Engineer: An aspartate in a loop of our target, a bacterial ATP-binding protein, meets both chains of the starting antibody Fv.

The target sequence is MDIRIGVSDTPKEITVELSDKTDLKKLKKDIDSALSQETTLFWFTDTKGRQVGIPTNKIAYVDIGAAGSGNPVGFS

The starting design is VH: EVQLVQSGAEVKKPGESLKISCKGSGYDFTHYSMAWVRQMPGKGLEWMGMILPSIGWTRYSPSFQGQVTISADKSITTAYLQWSSLKASDTAMYYCARMDLYNGRSPAYWGQGTLVTVSS VL: DIVMTQTPLSSPVTLGQPASISCRSSQSLVDDNGIYYLSWLQQRPGQPPRLLIYKASNRFSGVPDRFSGSGAGTDFTLKISRVEAEDVGVYYCMQSLRRRGTFGGGTKVEIK

Predicted starting complex, target first:
């Protein structure tokens, strides 16, 4: 599954592929804790074993996409 | 165009519950944080708390922690501020503000305000 | 929490004359990338606040150029070069260095 992380003060979006067995409830709780404790970085380990560190003070949003689906075009 | 439209004025009695709303349109609601701001009659602005709608994470000022609940419903692009038991001291104007993603988290867009009056 | 202190509390000004409003923070508002998390807001009587200045010195869209912001570190100033009748209201500084923002106490600008 893919998650997309928006980073403050840049249009840059970070995509991380996680296992489909990822416990989403635990993931949300871990992100909530990192934000609340103001830790320096929040770490993801992707399906290829790569570690992706996101500065917690720069997390603008976290989109948990349905199985890597792209966003539909919603503007007219 | 970005718009924040708040629910209408409320007249309540002490001890009653209340949930007021702020509907965002013209932007991706889940990509921006929303703050709530109180202004008591004749007083200045007080930052109450905020939400990241994408994940539901909230942060409150110490004065408001445990006093109100901030929430959001992404499906209708709406943020909420709610009390379980209102007090007369909750009489105030309440604003929502969208914090800008690219301008130092500045409050670039504001709702029109919701006047809450709590009296017996 | 970061405390924001504004002076003066009230600024009566003759039409066409300058006004200057000071804001001091209890700690520096700059991040590692040189971004100042200081905003200035205007609230006209009976209206919601509106953004005037962001990142200490940048005018928001639609804000007249008679408004300017300056400062660094902990000391910030909003200037109105020539006060007009429509500038009457209360001005607030706000820090957003932390997700838990804070406002200054406000400065009332009025015509004397």
């Amino acid at each position: 599954m893919d998650i997309r992380i928006g980073v403050s003060d840049t249009p840059k979006e970070i995509t991380v592929e996680l296992s489909d067995k990822t416990d989403l409830k635990k993931l949300k709780k871990d992100i909530d804790s990192a934000l609340s404790q103001e830790t320096t970085l929040f770490w993801f380990t992707d399906t290829k074993g790569r570690q992706v560190g996101i500065p917690t003070n720069k997390i603008a949003y976290v989109d948990i996409g349905a199985a890597g689906s792209g966003n539909p075009v919603g503007f007219s | 165009e970005v718009q924040l439209v708040q629910s209408g004025a409320e007249v309540k009695k002490p001890g009653e519950s209340l949930k007021i709303s702020c509907k965002g349109s013209g932007y991706d609601f889940t990509h921006y944080s929303m703050a709530w701001v109180r202004q008591m009659p004749g007083k200045g602005l007080e930052w109450m708390g905020m939400i990241l709608p994408s994940i539901g994470w909230t942060r409150y000022s110490p004065s408001f922690q445990g006093q109100v609940t901030i929430s959001a419903d992404k499906s209708i692009t709406t943020a909420y501020l709610q009390w379980s038991s209102l007090k007369a001291s909750d009489t105030a104007m309440y604003y929502c503000a969208r914090m800008d993603l690219y301008n130092g988290r500045s409050p670039a867009y504001w709702g029109q305000g919701t006047l809450v009056t709590v009296s017996s | 929490d970061i405390v924001m202190t504004q002076t003066p509390l009230s600024s009566p000004v003759t039409l066409g004359q300058p006004a200057s409003i000071s804001c001091r923070s209890s700690q520096s508002l700059v991040d590692d990338n040189g971004i100042y998390y200081l905003s200035w807001l205007q609230q006209r009587p009976g209206q919601p606040p509106r953004l005037l200045i962001y990142k200490a010195s940048n005018r928001f869209s639609g804000v007249p150029d008679r408004f300017s912001g300056s400062g660094a570190g902990t000391d910030f100033t909003l200037k109105i070069s020539r006060v007009e009748a429509e500038d009457v209201g209360v001005y607030y500084c706000m820090q957003s260095l932390r997700r838990r923002g804070t406002f200054g106490g406000g400065t009332k600008v009025e015509i004397k």

Analyst: Every structure and outcome here is predicted, with no binding measurements involved. H: and L: mark the antibody's heavy and light chains, each numbered sequentially; unprefixed residues, like that aspartate, Asp9, are the target's.

Engineer: Would H:L52F + H:W57D + L:R99P be a step backward?

Analyst: Yes, predicted binding worsens sharply, and no reliable complex emerges. Originally, H:Leu52 grazes Leu35, H:Trp57 rests against the helix at Asp32 and Leu35, and L:Arg99 hydrogen-bonds to the Thr56 and Ile59 backbone. Proline cannot donate those bonds, and aspartate may repel Asp32.

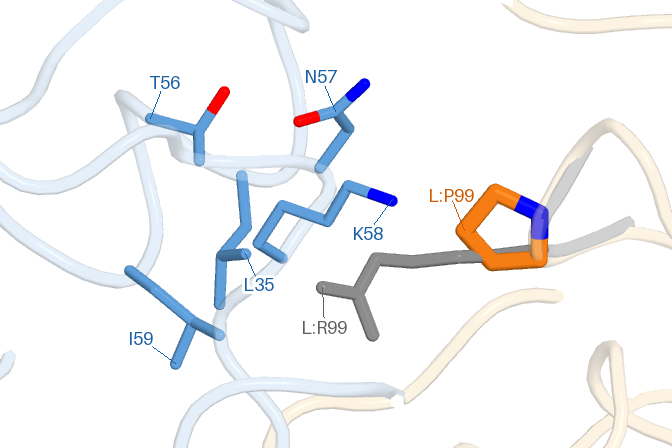
L:R99P laid onto the earlier pose near Leu35 and Thr56 to Ile59, with the old side chain gray, the new orange and target residues blue. Here and below, any dashes link polar atoms that lie close in one sampled model; some don't hold up in repeat predictions, and the text doesn't count them.

Engineer: How should H:L101N + L:N33D rank against the starting design?

Analyst: Above it in predicted binding, so both mutations carry forward. H:Asn101 keeps the backbone hydrogen bond with Asp9 but loses leucine's packing on Ala60. L:Asp33 takes over the Lys58 salt bridge from L:Asp31, which may help despite the like charge of nearby Asp9.

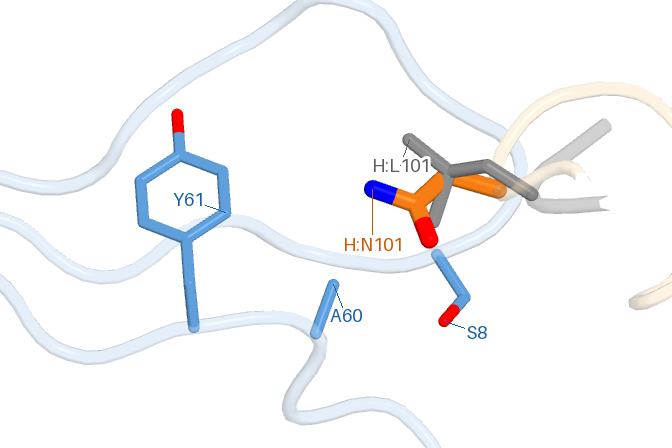
H:L101N beside Ser8, Ala60 and Tyr61.

Engineer: How's binding affected by H:H31M + H:W57L + H:R59H?

Analyst: Very negatively, the prediction says, leaving the pose uncertain. H:His31 hydrogen-bonds to Asp63, H:Trp57 to Ser36, and H:Arg59 pairs with Glu38. The replacements probably cannot sustain these polar links.

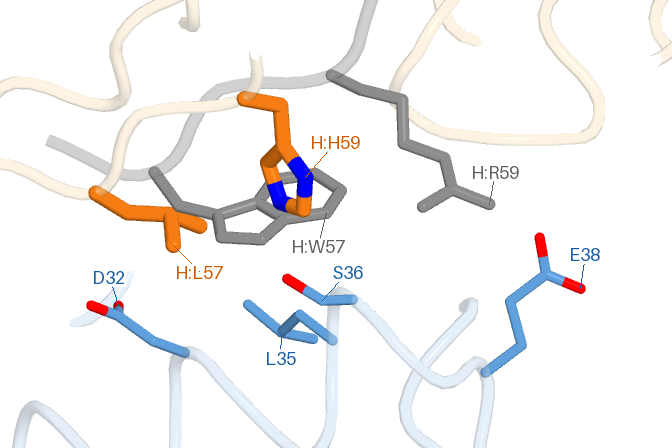
H:W57L + H:R59H near Asp32, Leu35, Ser36 and Glu38.

Engineer: Would H:D28T + H:N101F + H:Y102V set the binder back?

Analyst: Yes, modelled binding worsens. H:Phe101 adds packing on Ser8 and Ala60, but H:Val102 only skims the loop where tyrosine covers Thr10 and Pro11. Valine may be too short, though hydrogen bonds to Asn57 also disappear. Position H:28 makes no lasting contact either way.

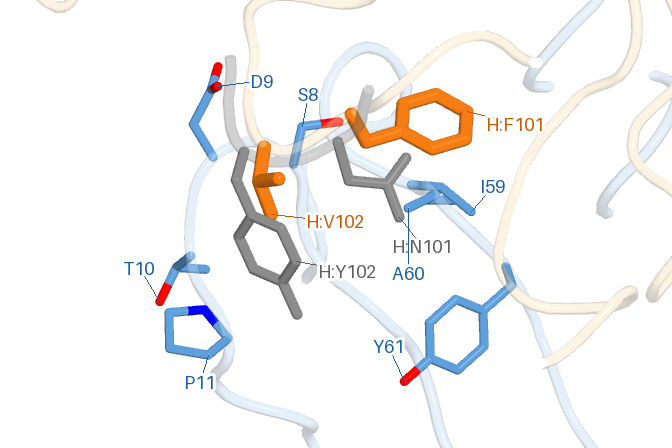
H:N101F + H:Y102V with Ser8 to Pro11 and Ala60.

Engineer: Where does H:I55V + H:N103R rank against the best design so far?

Analyst: Below it, as computed. H:Val55 retains Val62 but loses isoleucine's contact with Phe75, while H:Arg103, like the asparagine, merely brushes Asp9. Reduced hydrophobic packing may contribute, alongside lost light-chain hydrogen bonds to Asp9 and Asn57.

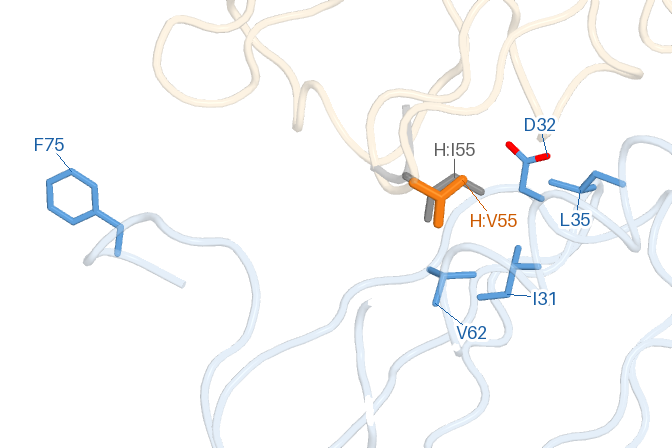
H:I55V among Ile31, Leu35, Val62 and Phe75.

Engineer: What do H:H31W + H:S54T + H:Y102T do to binding?

Analyst: They are predicted to weaken it greatly, with no dependable pose. H:His31 and H:Ser54 both lie against Tyr61, hydrogen-bonding to Asp63 and the Val62 backbone respectively. Larger residues may crowd that strand, while threonine may miss tyrosine's contacts with Thr10 and Pro11.

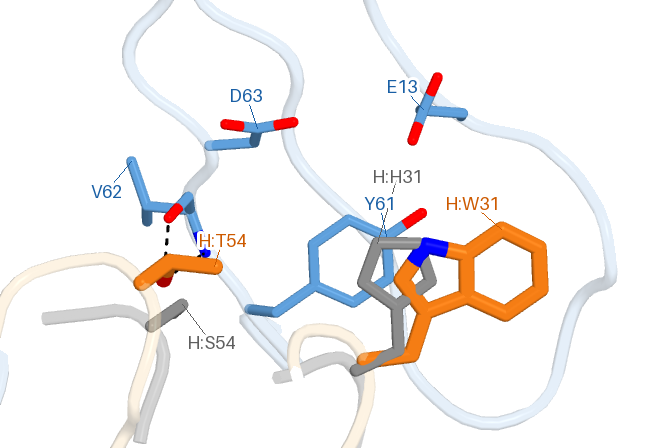
H:S54T + H:H31W near Tyr61, Val62 and Asp63.

Engineer: Would H:L52I + H:P53I + H:Y102M be a step backward?

Analyst: No, a predicted step forward, and this becomes the best design so far. H:Ile52 settles against Leu35, which leucine only grazes, and flexible H:Met102 spans Asp9 as well as Thr10 and Pro11. H:Ile53 has no stable target contact, while H:Ile55 gains Ile31. Closer packing plausibly helps, but no single mutation can claim the credit.

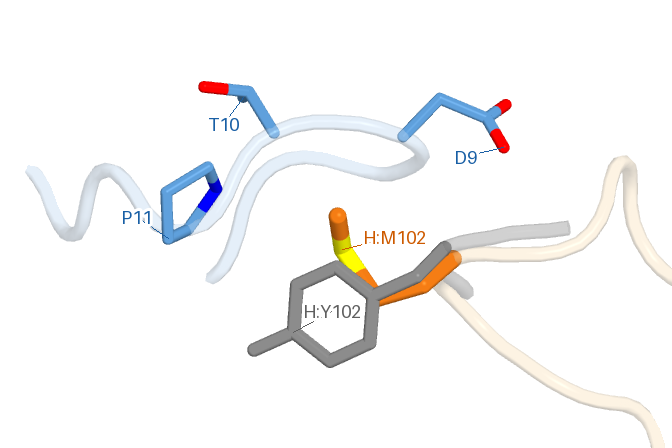
H:Y102M beside Asp9, Thr10 and Pro11.

Engineer: How should H:N101G + H:R105Y + L:R99W rank against that design?

Analyst: Far below it in the predictions, without a trustworthy pose. H:Arg105 and L:Arg99 both donate hydrogen bonds around Asn57, an arrangement aromatic rings probably cannot reproduce. Glycine also removes the side chain now touching Ala60.

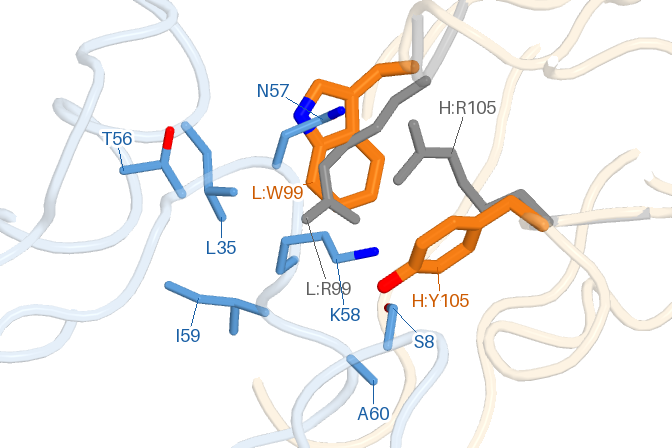
L:R99W + H:R105Y laid onto the earlier pose near Thr56 to Ala60.

Engineer: How's binding affected by H:D28T + H:N103R?

Analyst: It isn't, really, as modelled, so neither is kept. H:Arg103 loses the backbone hydrogen bond that H:Asn103 now makes to Asp9, and H:Thr28 finds no steady partner. That bond appears dispensable.

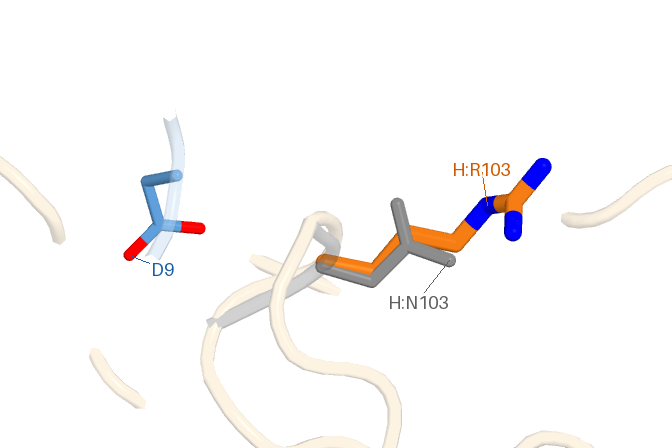
H:N103R beside Asp9.

Engineer: Would H:D28T + H:N103R + L:F60A lose ground?

Analyst: No, predicted binding stands still. H:Thr28 now touches Pro72, H:Arg103 again just brushes Asp9, and position L:60 stays out of contact. These two rounds suggest that H:I55V explains the earlier decline alongside H:N103R, although the background differs.

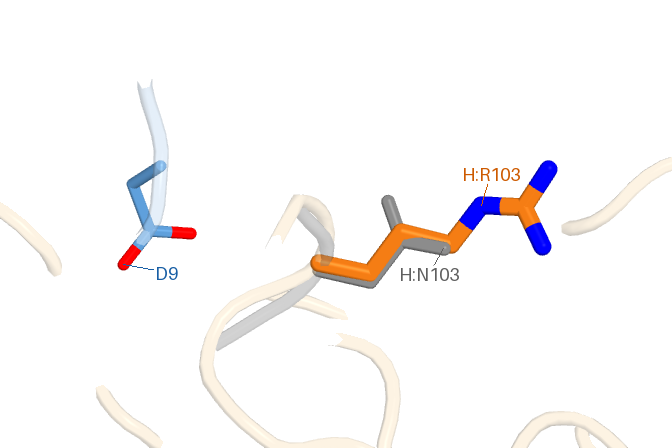
H:N103R with the target's Asp9.

Engineer: Where does H:G104K + L:L97G + L:R99Y rank?

Analyst: Far below the best design so far in computed binding, with no clear placement. H:Gly104 bonds to Asp9 through its backbone, and lysine may not fit there. L:Leu97 hardly meets Asn57, but replacing L:Arg99 again threatens the bonds to that segment.

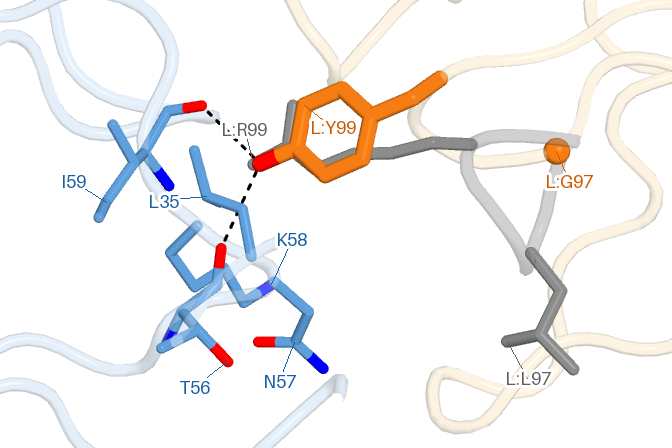
L:R99Y + L:L97G near Leu35 and Thr56 to Ile59.

Engineer: How does binding respond to H:M99S + H:M102F + H:N103G?

Analyst: Hardly at all, by prediction. H:Phe102 covers Asp9 to Pro11 as methionine does, suggesting that either offers enough nonpolar surface. H:Gly103 gives up the Asp9 hydrogen bond, and position H:99 has no steady contact before or after.

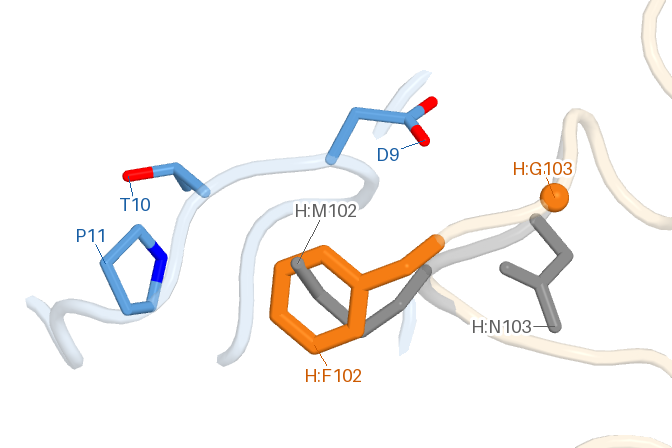
H:M102F + H:N103G beside Asp9, Thr10 and Pro11.

Engineer: Would L:D31E + L:D33R + L:Y37G be a step backward?

Analyst: No, more like standing still in modelled binding. Lys58 loses its salt bridge with L:Asp33 and hydrogen bond with L:Tyr37, but L:Asp32 supplies a new bridge. That, and removing a negative charge near Asp9, may compensate. L:Glu31 only grazes Asn57, as aspartate does.

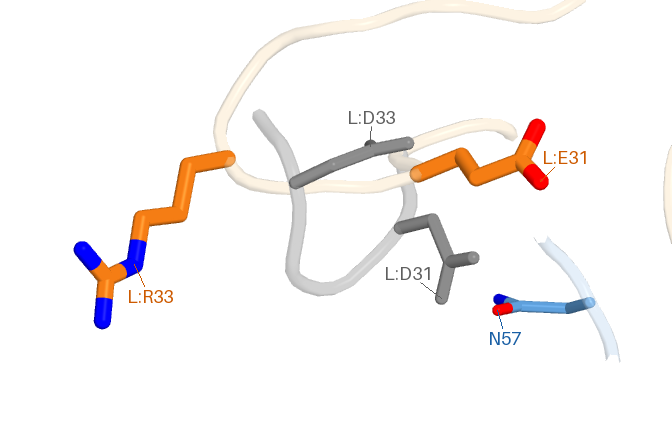
L:D33R + L:D31E near Asn57, with the old binder laid onto the new pose.

Engineer: How should H:N101T + H:P107L + L:F60A rank?

Analyst: Level with the best design so far, as predicted. H:Thr101 preserves the Ala60 packing and the Asp9 bond, which uses backbone atoms and so survives varied side chains. Neither other position engages the target.

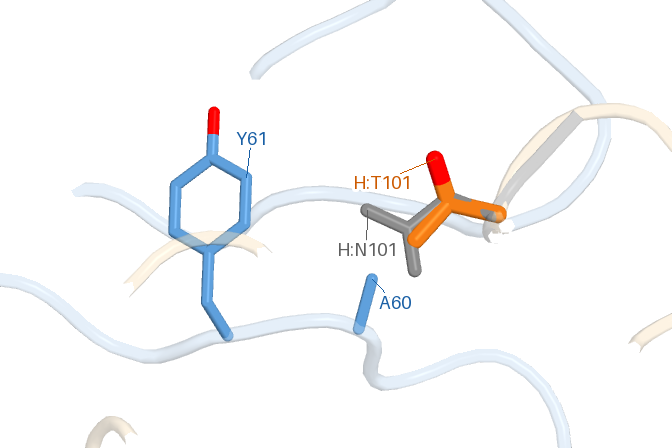
H:N101T beside Ala60 and Tyr61.

Engineer: How's binding affected by H:T30I + H:I52M + H:M102L?

Analyst: Little change is expected. H:Ile30 gains packing on Asp63, H:Met52 reaches Ala60 as well as Leu35, and H:Leu102 keeps methionine's loop contacts. Losses elsewhere, including the backbone bond between H:Ser54 and Phe75, may offset the additions.

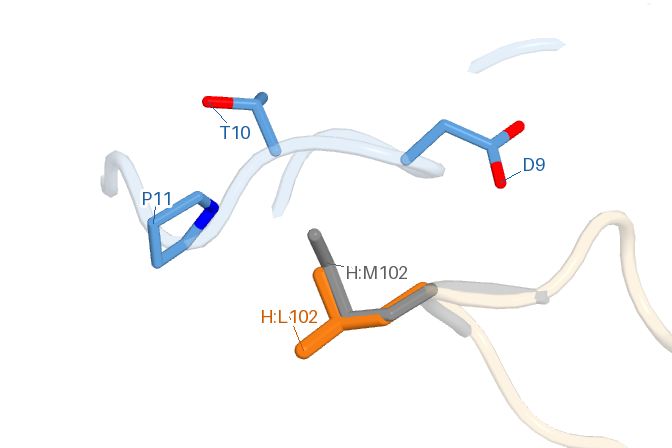
H:M102L against Asp9, Thr10 and Pro11.

Engineer: Would H:I55N + L:R99T be a setback?

Analyst: Yes, a large one in predicted binding, and no convincing complex forms. Polar asparagine probably suits Ile31 and Val62 poorly compared with isoleucine, and threonine seems too short for arginine's bonds to the Thr56, Asn57 and Ile59 backbone.

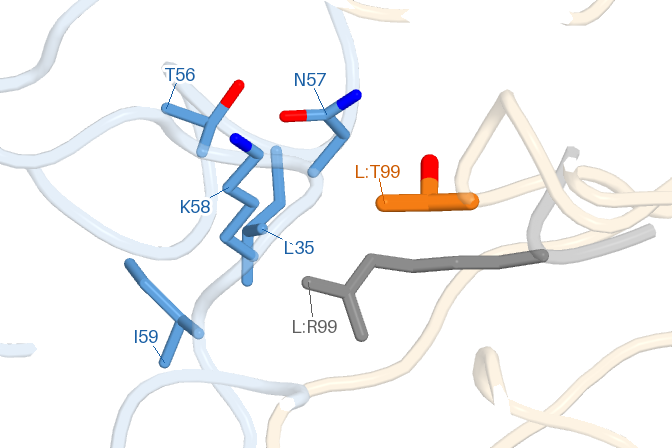
L:R99T near Leu35 and Thr56 to Ile59.

Engineer: Which design comes out best overall?

Analyst: The one from round seven, carrying H:L52I + H:P53I + H:L101N + H:Y102M + L:N33D. It is predicted to bind far better than the start, with a confidently modelled interface.

Its sequence is VH: EVQLVQSGAEVKKPGESLKISCKGSGYDFTHYSMAWVRQMPGKGLEWMGMIIISIGWTRYSPSFQGQVTISADKSITTAYLQWSSLKASDTAMYYCARMDNMNGRSPAYWGQGTLVTVSS VL: DIVMTQTPLSSPVTLGQPASISCRSSQSLVDDDGIYYLSWLQQRPGQPPRLLIYKASNRFSGVPDRFSGSGAGTDFTLKISRVEAEDVGVYYCMQSLRRRGTFGGGTKVEIK

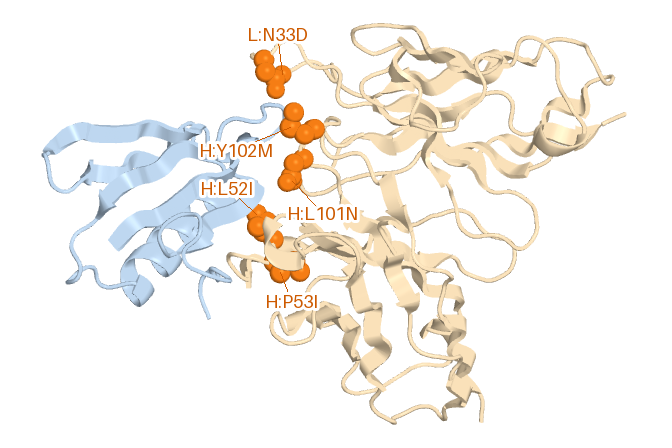
The whole final complex, with the target pale blue, the binder pale orange and side chains that differ from the start as orange spheres.

Engineer: What does this target want from a binder?

Analyst: The predictions favor hydrophobic packing framed by polar anchors. Isoleucine or methionine at H:52 suits Leu35, and H:Ile55 suits Ile31 and Val62. At H:102, methionine, leucine or phenylalanine covers Asp9 to Pro11, while the neighboring backbone hydrogen-bonds to Asp9. Lys58 keeps an acidic light-chain partner, though its position can vary.

They also favor retaining H:His31 and H:Ser54 along Tyr61 to Asp63, H:Trp57 on the helix, H:Arg59 opposite Glu38, and H:Arg105 and L:Arg99 around Asn57. They argue against short, branched residues at H:102 and smaller or polar ones at H:55. Every variant replacing H:His31, H:Trp57 or L:Arg99 fares far worse, so those swaps look best avoided, although each comes with other mutations and individual blame remains an inference.